Tuning a nanobody against ribosomal protein uS17

The starting design was a nanobody that lay along the strands of its target, small ribosomal subunit protein uS17 from the Microgenomates group. Every structure and outcome here was predicted by a model, and none has been checked at the bench.

Target sequence: MKIQSGKVVSIKMSKTLVVEVVRQSIHPLYKKILRKSKKYHVHNEDPGIKLGDMVTIVKTRPLSKTKHYKVGEKL

Starting nanobody: AVQLQASGGGFVQPGGSLRLSCAASGFTLSNLWDGWFRQAPGKEREFVSAINYDGDETYYADSVKGRFTISRDNSKNTVYLQMNSLRAEDTATYYCARLLYLSVILPDPNQPGTVWGQGTQVTVSS

Predicted structure:
Amino acid sequence: MKIQSGKVVSIKMSKTLVVEVVRQSIHPLYKKILRKSKKYHVHNEDPGIKLGDMVTIVKTRPLSKTKHYKVGEKL
Amino acid sequence: AVQLQASGGGFVQPGGSLRLSCAASGFTLSNLWDGWFRQAPGKEREFVSAINYDGDETYYADSVKGRFTISRDNSKNTVYLQMNSLRAEDTATYYCARLLYLSVILPDPNQPGTVWGQGTQVTVSS
């Protein structure tokens, strides 16, 4: 059961957030922090979630071709 | 809300071992790292170790490499710190944290998504 956290970067779509999730790792040779991000289309029924909020996202049954996640909770 | 609970501290002689546990109430965030920090009296809090969600990437401060091992059990939402070959200088309050930023400096506890555990005391003395 994997739960991820990310920042809401768009609320333009009906019942859909765009959430940006950042992952960090350490380069094994240089010991430098690497950051990668991915944007998710996240189902949301809570009108209180606004642009810039930190939220959790959880995998769910596919709700559409691009929407396989729903909002968990606002952080 | 998620809370972290550090436990397993105690009194131990030099050369001894302790195992610290950090249990999360609720969920573990798969895109963040979990880690251990410590603070001795009169010193600033310092980074000890960190582990990613899958447990295949670990990071240690130089002062503990080869003596401490970080691990995790995601079925229990728990991160462990096995401390071997303990020295007097390891005496400190140990804190676990969910790391918003992966660095050797303390995470800012006021940053969104950062979660701190309560500390557990480790005392290494004859």

Residues are numbered sequentially along each chain, not by an antibody scheme. The nanobody's first binding loop, CDR1, supplied much of the interface. Its Phe27 and Leu29 rested against target Ile3, while Ser30, Asn31 and Trp33 hydrogen-bonded to the target's backbone. In CDR2, Tyr53 and Asp54 met target Lys2, and Glu57 and Tyr59 met target Ile26. In CDR3, the backbones of Leu100 and Leu102 hydrogen-bonded to target Gln24.

Each mutant was made from the best design so far, the incumbent, and compared with it.

1. In this binder, Y53L was predicted to reduce binding sharply. Tyr53 in CDR2 had lain against target Lys2, and the mutant could not be placed with confidence. An aromatic ring offers a flat face to lysine's long side chain, which branched leucine may have been unable to match. The starting design remained the incumbent.

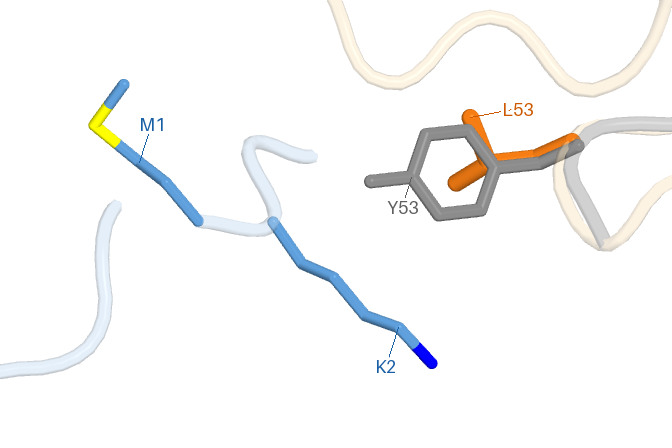
Y53L laid onto the incumbent's pose, with the old side chain in gray, the new one in orange, and target Met1 and Lys2 in blue. These views use one predicted model apiece and draw its polar contacts as dashes; the text follows the consensus of the predictions, so the two can differ.

2. Per the modelling, W33N appeared to compromise binding. Trp33 in CDR1 had hydrogen-bonded to the backbone of target Gln24 and leaned on Ile26. No reliable pose emerged for the mutant, which was dropped. Asparagine can also donate a hydrogen bond, but it probably lacked tryptophan's reach and nonpolar surface.

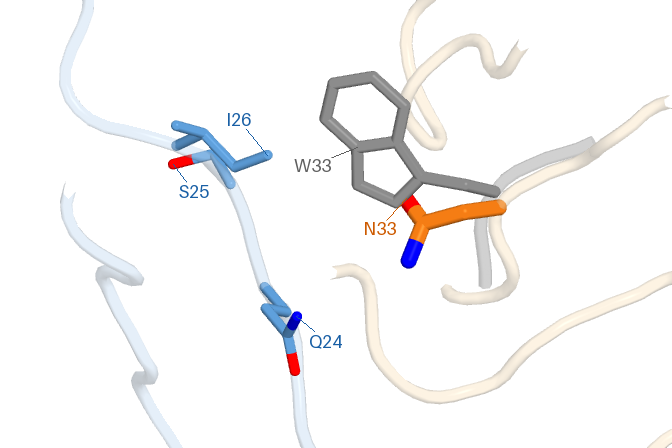
W33N beside target Gln24, Ser25 and Ile26.

3. The W33I mutant was predicted to bind far less strongly, and it was set aside. Its placement was uncertain, but isoleucine's side chain cannot make Trp33's hydrogen bond to target Gln24. With both a polar and a greasy replacement falling short, the site seemed to suit a large ring that also carries a donor.

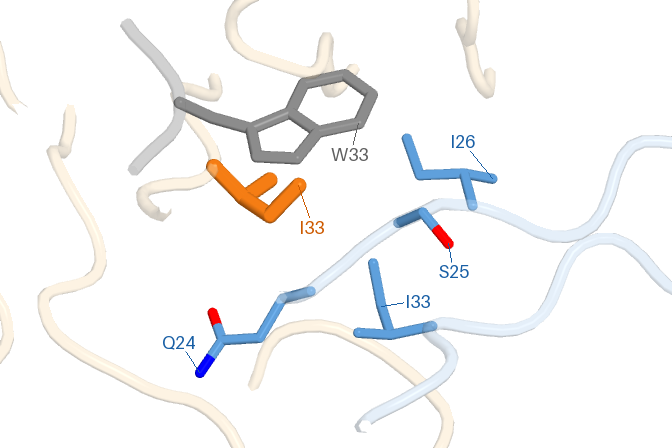
W33I with target Gln24, Ser25, Ile26 and Ile33.

4. The L102I mutant's predicted engagement with the target faded. Leu102 in CDR3 had nestled among target Gln24, Ile26 and Ile33, with its backbone bonded to Gln24. Isoleucine branches closer to the backbone and may have fitted poorly, though there was no trustworthy pose to confirm this. Leucine stayed.

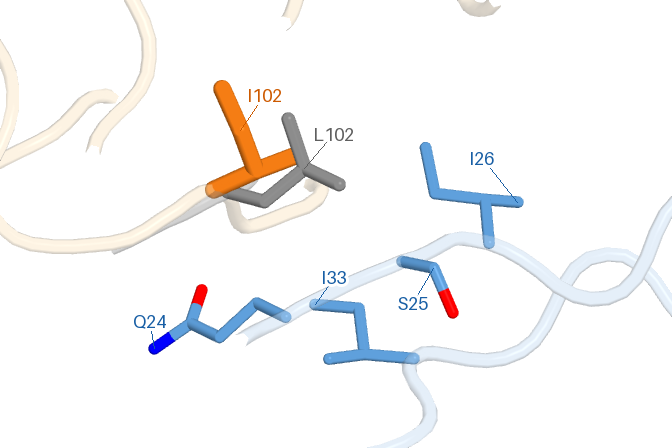
L102I among target Gln24, Ser25, Ile26 and Ile33.

5. In this nanobody, S30V reduced predicted binding and was not kept. Ser30 in CDR1 had touched target Lys2 and hydrogen-bonded to Ile3 and Arg23 through both its backbone and its hydroxyl. The mutant's position was unresolved. Valine removes the hydroxyl and adds bulk, either of which could have upset that close polar fit.

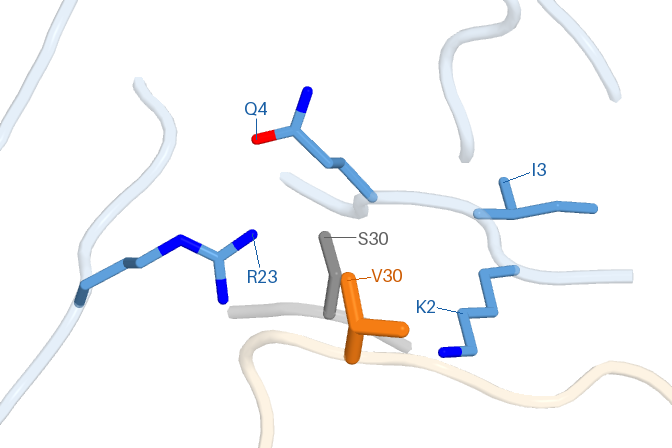
S30V next to target Lys2, Ile3, Gln4 and Arg23.

6. According to the predictions, F27A appeared to weaken binding. Phe27 in CDR1 had spanned target Ile3, Thr56 and Glu73. Alanine's methyl group presumably left much of that surface uncovered, although the mutant gave no dependable pose to inspect. The incumbent kept its phenylalanine.

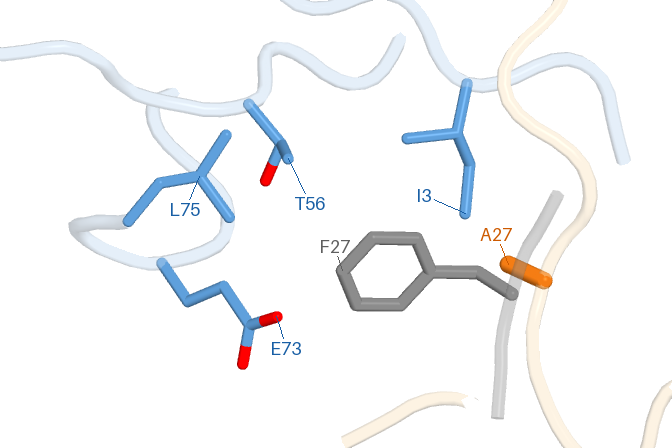
F27A facing target Ile3, Thr56, Glu73 and Leu75.

7. The L29F mutant probably bound less strongly, going by the model, and was discarded. Leu29 in CDR1 had sat against target Ile3 and Ser5, and phenylalanine's contacts could not be established. A larger, stiffer side chain may have been hard to accommodate so near the loop's hydrogen bonds.

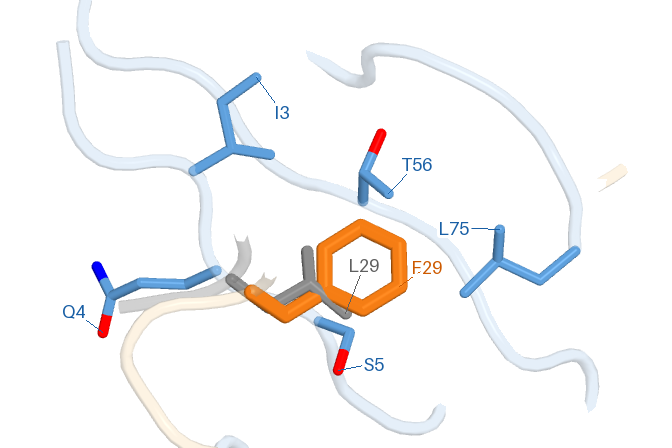
L29F near target Ile3, Gln4, Ser5, Thr56 and Leu75.

8. The L102W mutant's hold on the target likely loosened, as modelled. Leucine's fit against target Gln24, Ile26 and Ile33 gave way to an uncertain pose, so the incumbent stood. Since both an isomer and a much larger ring had fared worse, shape seemed to matter here beyond simple greasiness.

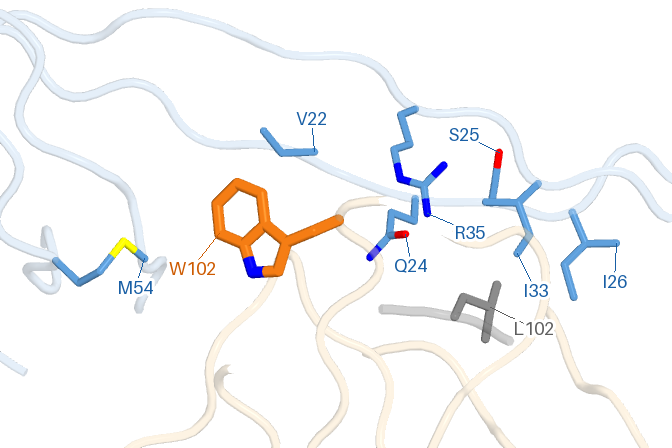
L102W laid onto the incumbent's pose, with target residues including Gln24, Ile26, Ile33 and Arg35.

9. In this binder, Y53W was computed to reduce binding and was passed over. The edit kept an aromatic ring where Tyr53 had met target Lys2, yet no convincing pose resulted. Aromatic character alone was apparently insufficient, and tyrosine's size or hydroxyl may have mattered too.

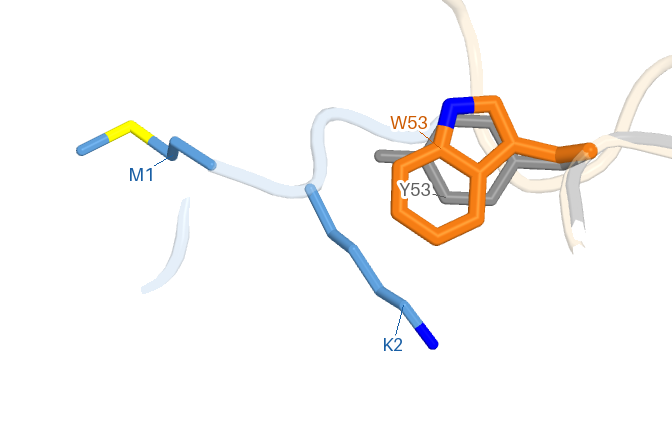
Y53W beside target Met1 and Lys2.

10. Per the modelling, N31G appeared to compromise binding severely. Asn31 in CDR1 had fitted against target Gln4, Val21 and Arg23 while hydrogen-bonding to the backbones of Ser5 and Val22. The mutant could not be positioned reliably and was rejected. Glycine removes the amide that bridged those two stretches of the target, and it may also have made the loop floppier.

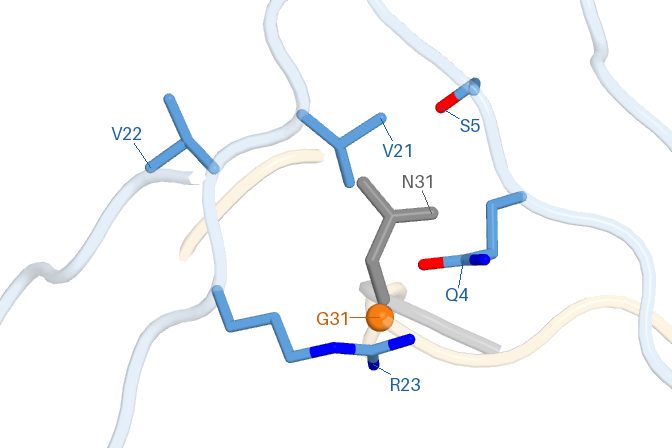
N31G laid onto the incumbent's pose, with target Gln4, Ser5, Val21, Val22 and Arg23.

11. The S103E mutant was predicted to bind more strongly. Ser103 in CDR3 had only grazed target Ile33, whereas glutamate rested against it and formed a salt bridge with target Arg35. The longer side chain probably helped in two ways, offering carbon atoms to the isoleucine and a negative charge to the arginine. This mutant became the incumbent.

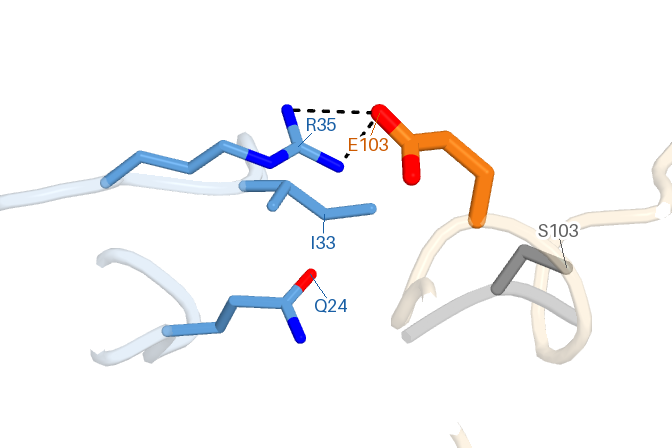
S103E with target Gln24, Ile33 and Arg35.

12. Made on the new incumbent, the Y53W mutant saw its predicted engagement fall steeply. Once again, swapping out the tyrosine that lay against target Lys2 left no credible pose. The salt bridge gained in CDR3 evidently did not compensate for this change in CDR2, and Tyr53 stayed.

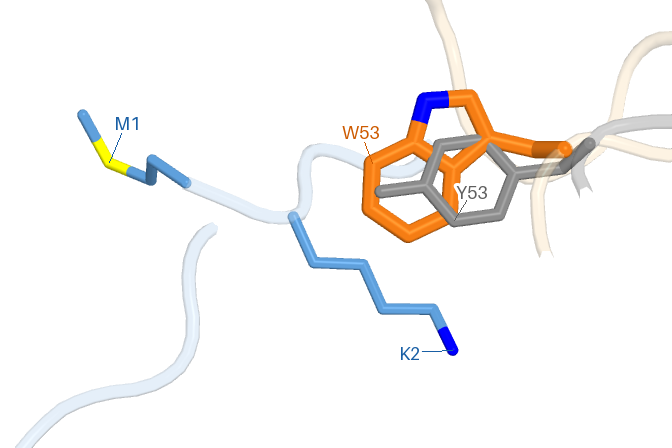
Y53W in the design carrying S103E, beside target Met1 and Lys2.

13. In this nanobody, P107T boosted predicted binding. Neither proline nor threonine at this CDR3 position kept up any contact with the target, so the contacts did not explain the gain. Releasing proline's backbone constraint might have let the loop settle differently. The edit joined S103E in the incumbent.

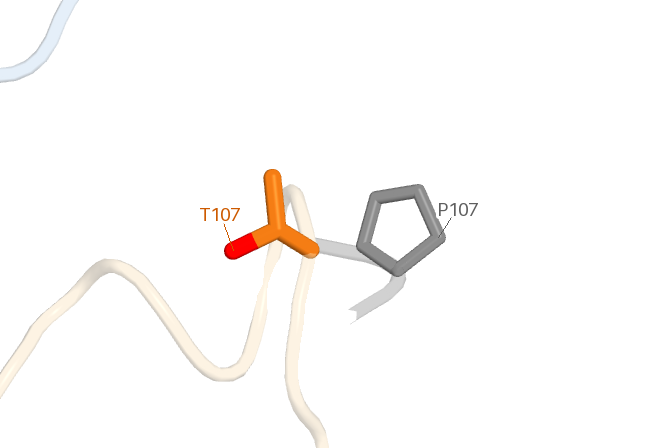
P107T, with no target residue close enough to be drawn.

14. According to the predictions, Y53R appeared to weaken binding greatly, and it was not carried forward. Tyrosine had leaned on target Lys2, while arginine made no lasting contact with the target. Repulsion between the positive charges may have contributed, but uncharged leucine and tryptophan had also lost ground, which suggested a particular fit for tyrosine.

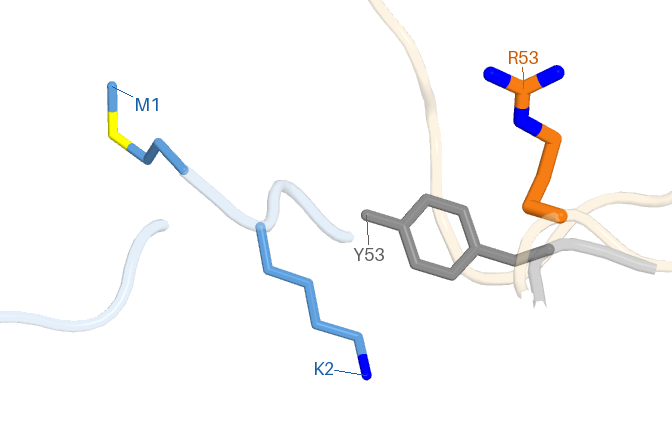
Y53R near target Met1 and Lys2.

15. The N31S mutant was expected to bind far less strongly. In the incumbent, Asn31 bonded to the backbones of target Ser5 and Val22, and also to the Ser5 side chain. Serine merely brushed target Ser5, Val22 and Gln24, and a hydrogen bond from binder Ser30 to target Arg23 disappeared. Although polar, serine was probably too short to rebuild the bridge that glycine had also lacked. Asparagine stayed.

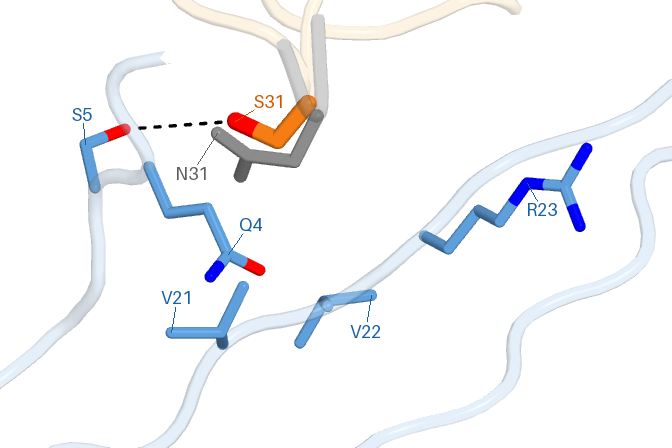
N31S among target Gln4, Ser5, Val21, Val22 and Arg23.

16. The L100N mutant's engagement with the target likely intensified, as modelled. Both residues bonded to target Gln24 through the CDR3 backbone, and the mutant lost a hydrogen bond from binder Ser30 to target Arg23, so the contacts left the gain unexplained. A polar side chain may simply have suited a spot where leucine did no packing against the target. This mutant became the incumbent.

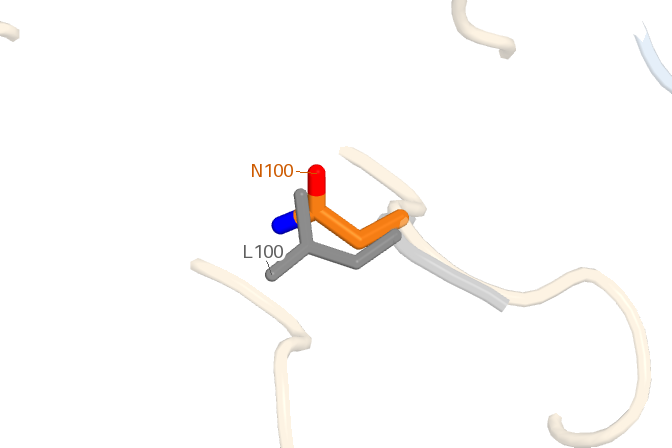
L100N, with no target residue near enough to be shown.

The best design overall carried S103E, P107T and L100N, all in CDR3. Its predicted binding was far better than that of the starting design, though its interface was modelled with only moderate confidence.

Final nanobody: AVQLQASGGGFVQPGGSLRLSCAASGFTLSNLWDGWFRQAPGKEREFVSAINYDGDETYYADSVKGRFTISRDNSKNTVYLQMNSLRAEDTATYYCARLNYLEVILTDPNQPGTVWGQGTQVTVSS

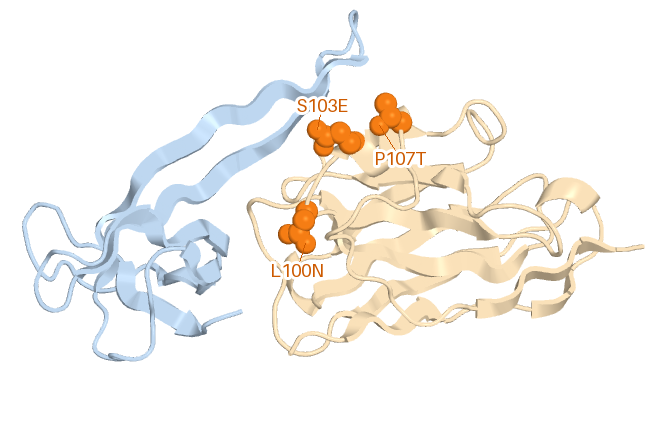
The final complex, with the target in pale blue, the nanobody in pale orange, and the side chains from L100N, S103E and P107T as orange spheres.

The predictions favored a binder that hydrogen-bonded to this target's strand backbones and covered the nonpolar side chains nearby. In CDR1, that meant a small hydroxyl-bearing residue at Ser30, an amide at Asn31 to bridge target Ser5 and Val22, and a large ring with a donor at Trp33 for target Gln24. Phe27 and Leu29 covered target Ile3, and tyrosine at position 53 in CDR2 was the best partner tried for target Lys2.

In CDR3, the models preferred leucine at 102 against target Ile26 and Ile33, which binder Ile105 and Leu106 respectively also touched in the final complex. They favored an acidic side chain at 103 long enough to reach target Arg35 and, for less clear reasons, asparagine at 100 and threonine at 107. The changes they disfavored were shrinking binder residues 27, 31 or 33, enlarging 29 or 102, putting early-branching side chains at 30 or 102, and replacing Tyr53.